The target is uL24, a protein of the large ribosomal subunit, here from Pseudomonadota. Its site combines short stretches of β-strand with neighbouring loops, and offers a mix of hydrophobic, polar and charged side chains. The binder is a nanobody, numbered sequentially along its chain rather than by an antibody scheme.

Target sequence: MKPVAQKKRPKFGIKKGDQVQVIAGKAKGQVGEVLRVDPLRHVVHVKNVNMQMRHTKPRREGQQGGIVPQEGPLHISNVLKFCPSCERGVRKICTDNKGCPNYRKKQA

Starting nanobody: QVQLVESGGGLVRTGGSLRLSCAASGSITPHNIRKWYRQAPGLQREWIATILNPNTISYASSVEGRFTGSRENEETVYLYLNNLEPEDTAVYYCEVRDLVLRVSYWGQGTQVTVSS

Predicted complex (target, then binder):
Amino acid sequence: MKPVAQKKRPKFGIKKGDQVQVIAGKAKGQVGEVLRVDPLRHVVHVKNVNMQMRHTKPRREGQQGGIVPQEGPLHISNVLKFCPSCERGVRKICTDNKGCPNYRKKQA
Amino acid sequence: QVQLVESGGGLVRTGGSLRLSCAASGSITPHNIRKWYRQAPGLQREWIATILNPNTISYASSVEGRFTGSRENEETVYLYLNNLEPEDTAVYYCEVRDLVLRVSYWGQGTQVTVSS
Repeated sequence: MKPVAQKKRPKFGIKKGDQVQVIAGKAKGQVGEVLRVDPLRHVVHVKNVNMQMRHTKPRREGQQGGIVPQEGPLHISNVLKFCPSCERGVRKICTDNKGCPNYRKKQA
Repeated sequence: QVQLVESGGGLVRTGGSLRLSCAASGSITPHNIRKWYRQAPGLQREWIATILNPNTISYASSVEGRFTGSRENEETVYLYLNNLEPEDTAVYYCEVRDLVLRVSYWGQGTQVTVSS
């Protein structure tokens, strides 16, 4: 194995554990935690967002497989980091909820 | 429509604990944001906690470390109040926030009173 000194692509602004809001597609408006980032495919998987059913293989002979829900991929361009103070996806997260320029309580 | 019922308030001594509940019914989803607020007499309503999902909960600095939120299921969230102080005396409210529809629903509140 040779040493790798290749230049890295700029990192995405979204990492595992971030809270994001979907800004396009069927799941638009939904908020969730990033479970995984796939930089090669430019997708993320967000908890409880874009749920798909996946058929599981039997684990032993004679055992039936199952169908489990799984978070499907979302293109990274379709999510933004979620700011709780602004209650929306933003490109720049507020570091102080009281200092966020868009903070205000919405009424029903 | 969403309807909210807070419960679990009461009178407790300084240093005591309470568990508040907020049960939601109606048109709720797993993506609804659940929040806790409180309002002491003569003061503005104060945000306390936001439950974005079962694993992601944020707190106001005034209560962090003493209060713990949880979400049991899509319908019910809790707020565990520990090491209570007289300054925690307030009516506690929960909110269901729907970011897709951009609406909020509120409960009637539950009174917490902390005595010396």

Every structure and binding outcome here is computed, and nothing has been measured.

At the start, the binder's H31 in CDR1 lies against the target's Q30, N48 and V49. Binder residues I33, L52 and L99 gather around the target's F82, while K35 and R97 form salt bridges with its E87. In CDR2, N53 and T56 hydrogen-bond to the target's Q19, and in CDR3, V100 rests on its G29. Each variant is built on the running best and compared with it, and all swaps are in the binder.

## Variant 1: L52V/S104T

For L52V/S104T, the predicted result is parity with the running best. The shorter valine in CDR2 keeps leucine's packing on the target's Q19 and F82 and also touches P84, so a compact hydrophobic residue seems adequate here. Position 104 in CDR3 has no steady target contact either way. The starting design remains the running best.

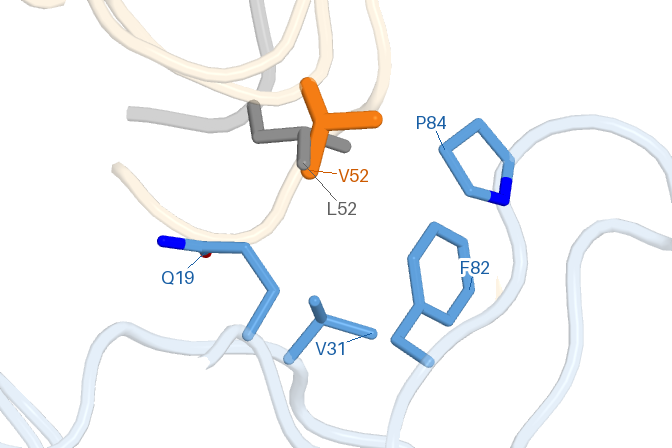
L52V is shown with target residues Q19, V31, F82 and P84, with the old side chain gray, the new one orange and the target blue. The close-ups each come from a single predicted structure, whose polar contacts are dashed; the text follows the consensus of the predictions, so the two can differ.

## Variant 2: L52H/R97T/L99M

Following L52H/R97T/L99M, the modelled complex shows severely impaired binding. The variant has no reliable placement on the target, so we can reason only from the old contacts. Both leucines lie on the target's F82, and threonine cannot replace R97's salt bridge to E87. Any of these changes could be responsible.

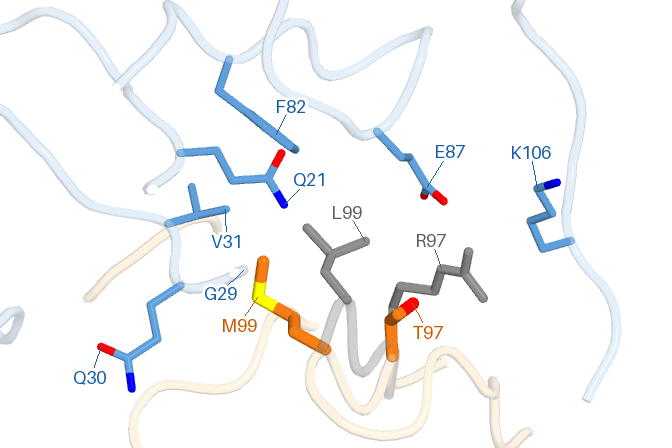
L99M and R97T are laid onto the earlier design's pose, near target residues V31, F82 and E87.

## Variant 3: T56N/I57T

T56N/I57T is predicted to strengthen binding. In CDR2, N56 still packs on the target's Q19 but lacks threonine's hydrogen bond to it, and position 57 has no steady contact before or after. The contacts do not explain the gain. Both swaps are carried forward.

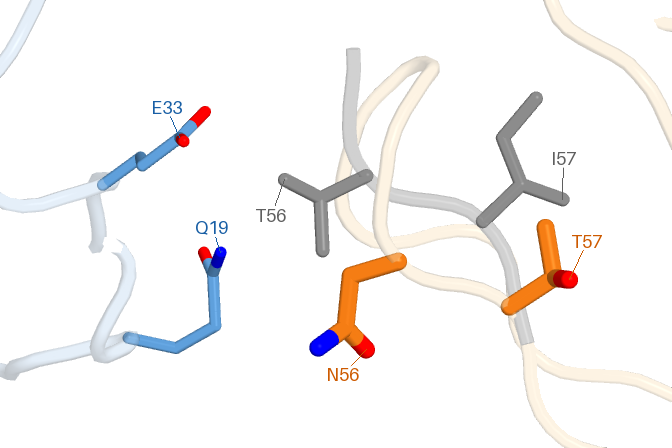
T56N and I57T are shown with target residues Q19 and E33.

## Variant 4: H31N/L52P

The H31N/L52P variant looks, in the model, like a big step backward, and its position on the target is uncertain. H31 packs on the target's Q30, N48 and V49, and hydrogen-bonds to Q30 and the backbone of V31 and N48. Asparagine can hydrogen-bond too, but lacks the ring's packing surface. Proline may also distort CDR2 where L52 meets Q19 and F82.

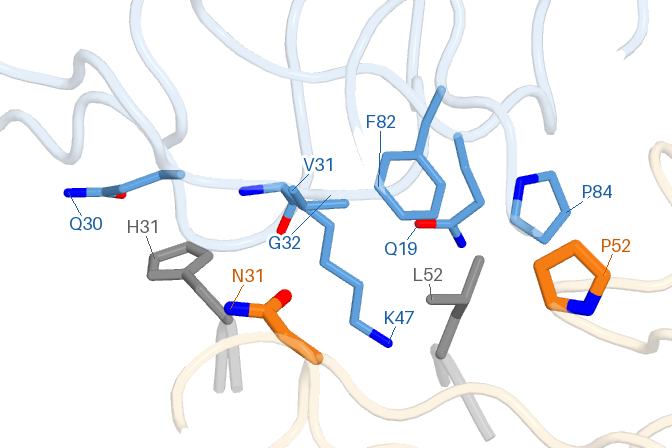
H31N and L52P are shown with target residues Q19, Q30, V31 and F82.

## Variant 5: P30I/H31F/N55R

With P30I/H31F/N55R, predicted affinity is greatly diminished versus the running best, and no trustworthy complex emerges. In the running best, P30 packs on the target's N48 and N55 only grazes E33. Phenylalanine keeps a ring at position 31, but it has no side-chain nitrogens with which to make histidine's hydrogen bonds.

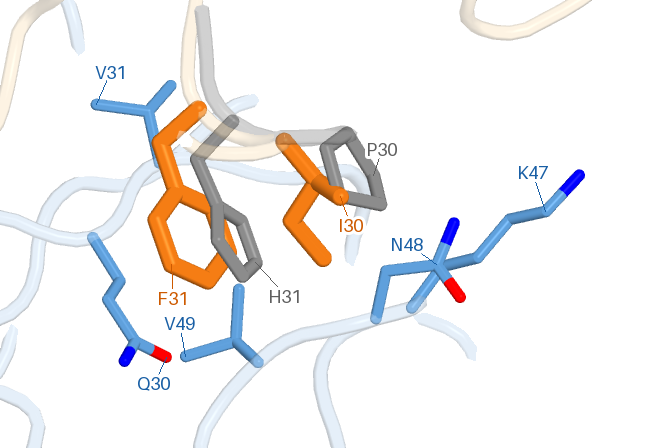
H31F and P30I are shown with target residues Q30, V31, N48 and V49.

## Variant 6: R97Y/L99F

If R97Y/L99F is made, binding is expected to be much poorer. The model cannot place this variant with confidence. Tyrosine removes the positive charge paired with the target's E87, and phenylalanine may be too bulky where L99 fits against F82 and E87. The two CDR3 effects cannot be separated.

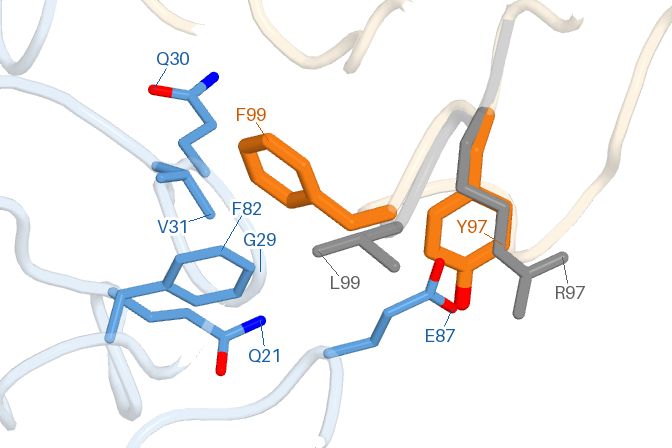
L99F and R97Y are laid onto the earlier design's pose, near target residues V31, F82 and E87.

## Variant 7: S58W/V100F

For S58W/V100F, the computed result is a large loss relative to the running best. S58 in CDR2 has no steady contact, whereas V100 lies on the target's G29 and Q30. Glycine lets a partner approach the backbone closely, and an aromatic ring might spoil that fit. Without a dependable pose, the large tryptophan is just as suspect.

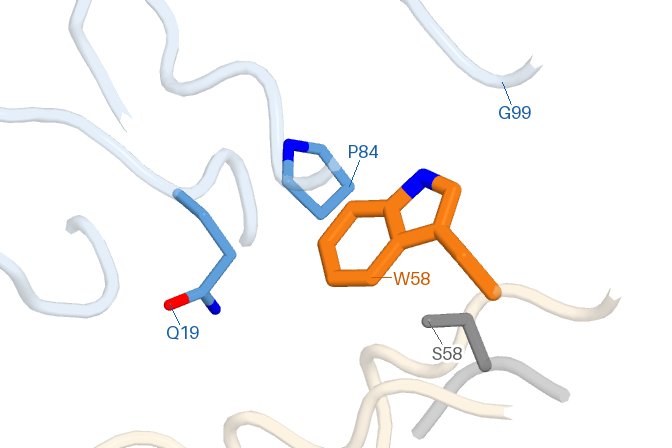
S58W is shown with target residues Q19, P84 and G99.

## Variant 8: P30I/N55R

Following P30I/N55R, the modelled complex shows improved binding. Where N55 only brushes the target's E33, the longer, positive R55 forms a salt bridge, a plausible source of the gain. I30 touches N48 less than proline does. Elsewhere, the binder's L99 gains packing on V31, its H31 loses the Q30 hydrogen bond and the packing on N48 and V49, and its E95 comes close to the like-charged E87.

Both swaps are carried forward. Variant 5 differs only by H31F, so that swap accounts for its collapse.

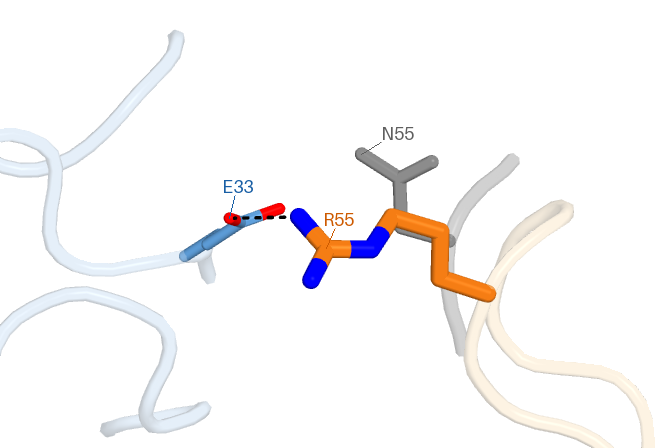
N55R is shown with target residue E33.

## Variant 9: I30L/V100M

I30L/V100M is predicted to weaken binding sharply. Yet L30 packs more fully on the target's N48, and M100 keeps valine's contacts with G29 and Q30. The binder's R97 even adds packing on E87, and its E95 no longer sits near that charge. These contacts do not account for the loss.

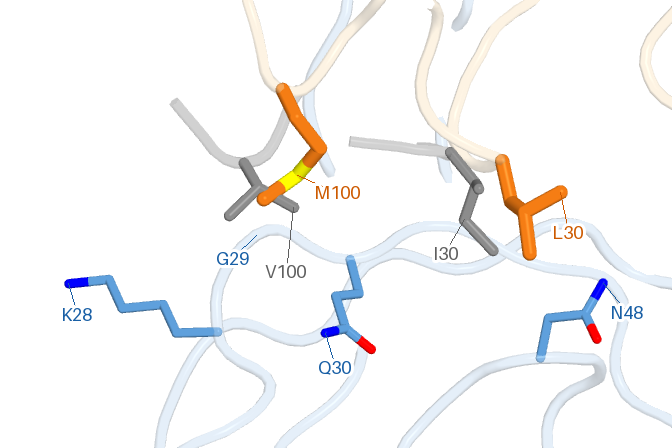
V100M and I30L are shown with target residues K28, G29, Q30 and N48.

## Variant 10: I30T/T50I/L52Y

I30T/T50I/L52Y looks like a major predicted setback, with no convincing bound arrangement. In the running best, I30 and T50 only skim the target's N48 and P84, respectively, while L52 sits among Q19, V31 and F82. Tyrosine may crowd that patch, especially with a larger residue at 50, although no swap is isolated.

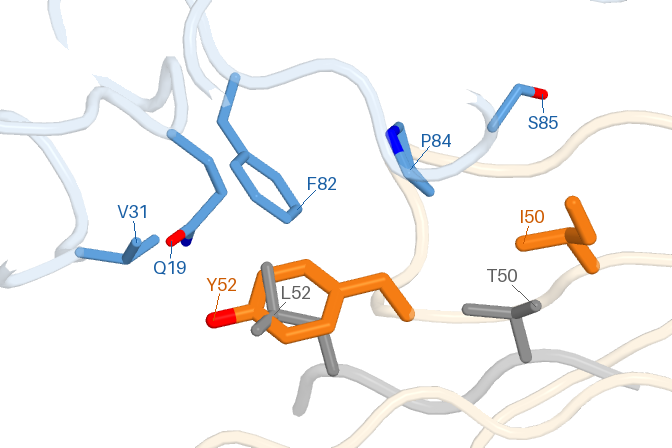
L52Y and T50I are shown with target residues Q19, V31, F82 and P84.

## Variant 11: L52I/R55N/N56E

With L52I/R55N/N56E, computed affinity falls far below the running best. I52 keeps the target's F82 and reaches P84, but leaves Q19 and V31. N55 gives up the salt bridge to E33, E56 barely reaches Q19 and P84, and the binder's N53 loses its hydrogen bond to Q19. CDR2 seems to loosen its hold on this side of the site, and new packing of I33 on E87 does not compensate.

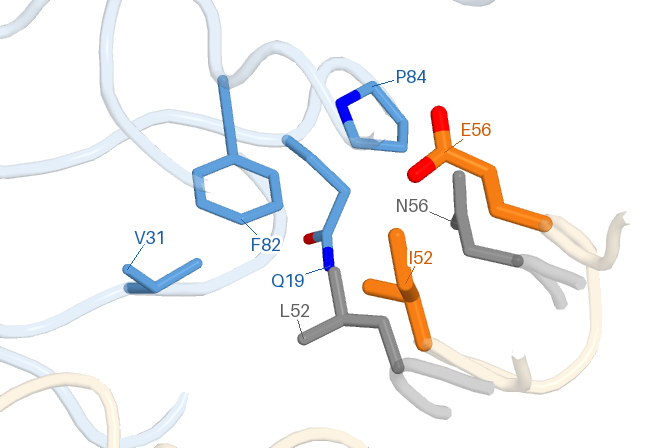
L52I and N56E are shown with target residues Q19, V31, F82 and P84.

## Variant 12: R55N/R97T/V100T

If R55N/R97T/V100T is made, predicted binding is far poorer, and the pose is unresolved. The swaps remove the arginines paired with the target's E33 and E87. Threonine is shaped like valine but puts a hydroxyl where V100 packs on G29 and Q30. Lost charge pairing and added polarity could both contribute.

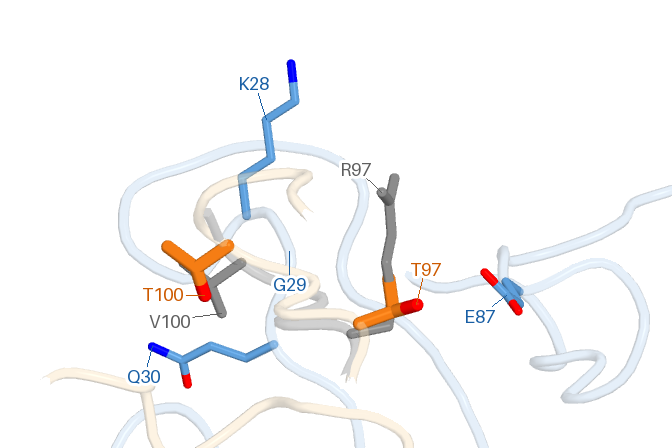
V100T and R97T are shown with target residues G29, Q30 and E87.

## Variant 13: I33V/L99Q

For I33V/L99Q, the prediction is a heavy loss relative to the running best. There, I33 covers the target's F82 and P84, and L99 contacts V31, F82 and E87. Shortening one and making the other polar probably weakens the hydrophobic cover over F82, though no reliable pose is available to check this.

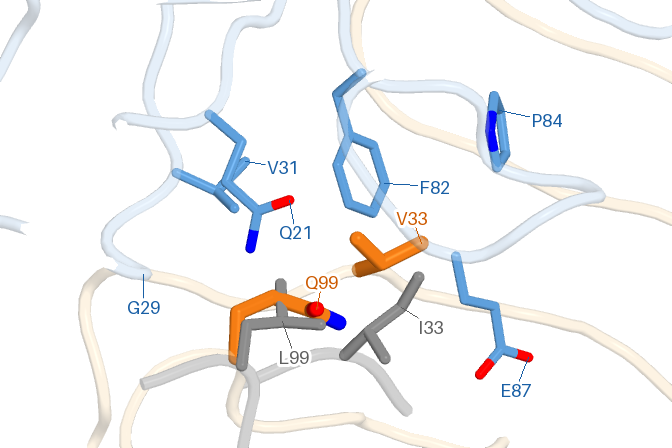
L99Q and I33V are shown with target residues V31, F82, P84 and E87.

## Variant 14: V100A/L101R

Following V100A/L101R, the modelled complex shows badly impaired binding and no well-defined placement. Alanine lacks the branched methyl groups that valine offers the target's G29 and Q30. L101 has no steady target contact, so the trimmed valine is the likelier cause, although arginine could affect the shape of CDR3.

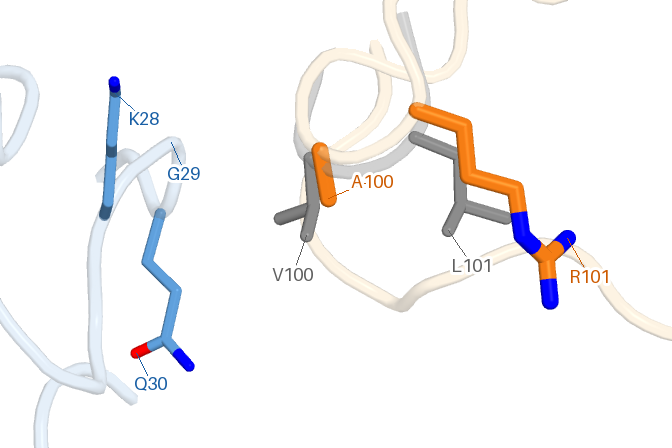
V100A and L101R are laid onto the earlier design's pose, near target residues K28, G29 and Q30.

## Variant 15: H31N/N56Q/L99I

H31N/N56Q/L99I is predicted to weaken binding greatly, leaving the pose in doubt. The swaps look mild, but each alters a contact: H31 with the target's Q30 and the backbone of V31 and N48, N56 with Q19, and L99 with V31, F82 and E87. Even isoleucine, which branches nearer the backbone than leucine, may fit differently.

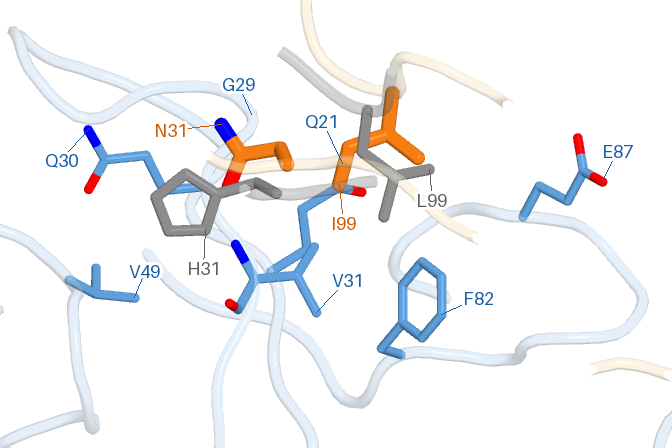
L99I and H31N are laid onto the earlier design's pose, near target residues Q30, V31, F82 and E87.

## Variant 16: I30H/L99H

I30H/L99H looks like a long step backward in the model, which finds no secure placement for it. I30 has only a glancing contact with the target's N48. L99 has more to lose, and a flat, polar histidine is probably a poor substitute beside the hydrophobic V31 and F82.

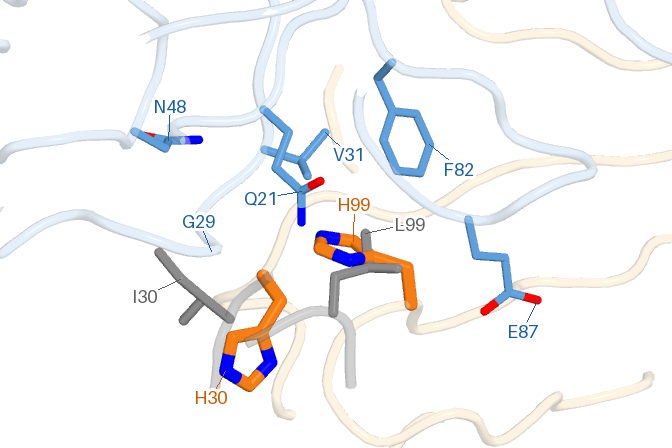
L99H and I30H are shown with target residues V31, N48, F82 and E87.

## Variant 17: L52W/R102F

With L52W/R102F, predicted affinity is much diminished. W52 keeps the packing on the target's Q19 and V31 and adds a hydrogen bond to Q19, but it loses F82. That may be a poor trade. Position 102 in CDR3 has no steady contact either way, though an indirect effect remains possible.

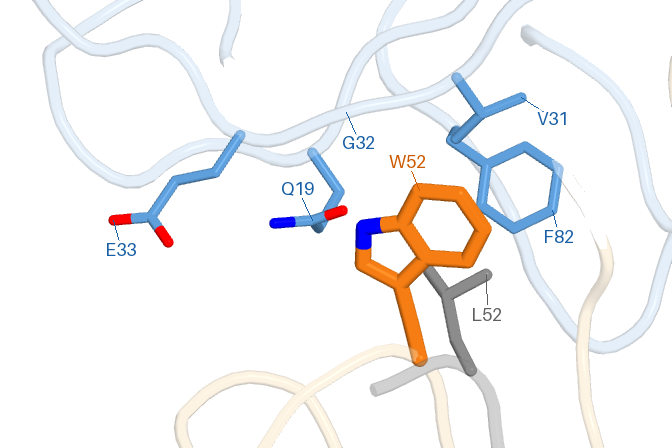
L52W is shown with target residues Q19, V31, E33 and F82.

## Variant 18: T50S/L52V

If T50S/L52V is made, binding is expected to be poorer. S50 loses threonine's light touch on the target's P84, and V52 keeps F82 but not Q19 or V31, while the binder's I33 gains packing on E87. Valine is tolerated in variant 1, where it still reaches Q19, so its fit seems to depend on the surrounding residues.

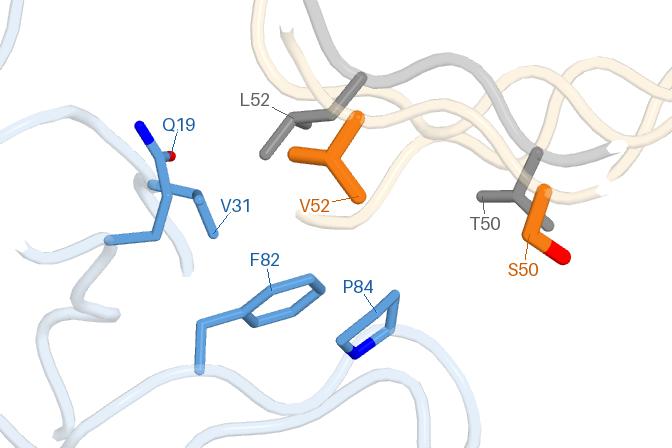
L52V and T50S are shown with target residues Q19, V31, F82 and P84.

## Variant 19: I33L/L101R/R102E

I33L/L101R/R102E is predicted to strengthen binding. L33 in CDR1 keeps the target's F82 and trades P84 for E87, while positions 101 and 102 have no steady contact before or after. Elsewhere, the binder's N56 gains a hydrogen bond to Q19 and its S58 packs on P84 and S85. Its R97 loses the salt bridge to E87, and its E95 is no longer near that charge.

A small resettling of the interface may explain the gain, but no single swap can be credited. L101R is tolerated here, which adds to the suspicion on V100A in variant 14. All three swaps are carried forward.

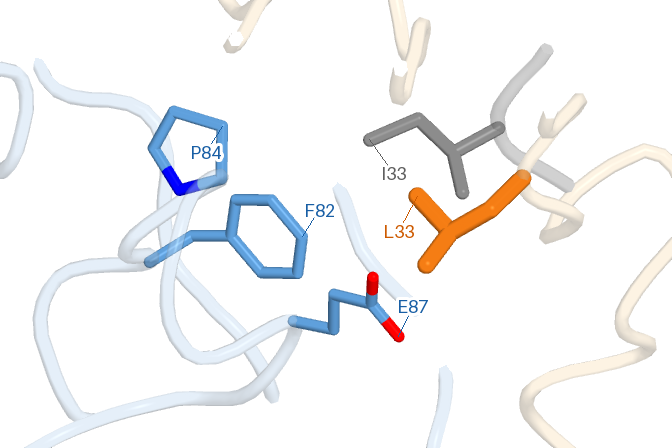
I33L is shown with target residues F82, P84 and E87.

## The resulting design

Variant 19 is the overall best, carrying P30I/I33L/N55R/T56N/I57T/L101R/R102E. It is predicted to bind far better than the start, with moderate confidence in the modelled interface.

Final nanobody: QVQLVESGGGLVRTGGSLRLSCAASGSITIHNLRKWYRQAPGLQREWIATILNPRNTSYASSVEGRFTGSRENEETVYLYLNNLEPEDTAVYYCEVRDLVREVSYWGQGTQVTVSS

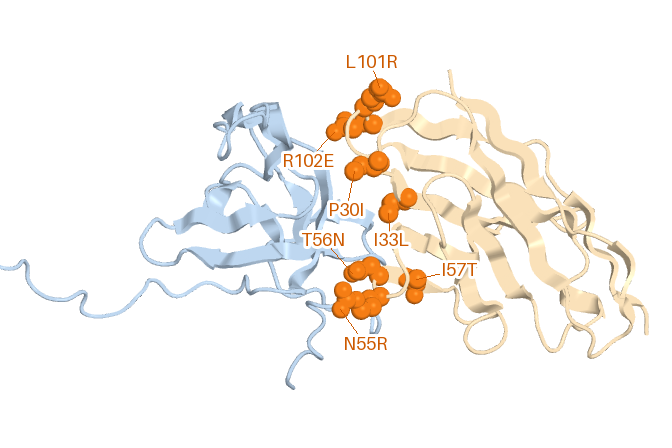
The final complex has the target in pale blue, the binder in pale orange and the side chains that differ from the start as orange spheres.

## What this target wants

The predictions favor medium-sized aliphatic side chains over the target's V31 and F82. In the final binder, L33 covers F82, L99 covers V31, and L52 spans both along with Q19. Beside them, a compact valine at 100 suits the target's G29 and Q30. Histidine is favored at 31, where it packs on Q30 and V31 and hydrogen-bonds to the backbone of V31 and N48.

Around this core, the predictions favor polar partners. The binder's N53 and N56 hydrogen-bond to the target's Q19, its K35 and T50 engage E87, and its small S58 sits against P84 and S85. Arginine at 55 accompanies a gain when it pairs with the target's E33, but neither that salt bridge nor R97's appears in the final interface, so neither can be called essential.

The clearest swap to avoid is H31F. The predictions also disfavor aromatic residues or proline at 52, and replacing L99 or V100, even with similar side chains. Those warnings come from combined swaps, so they are less certain position by position.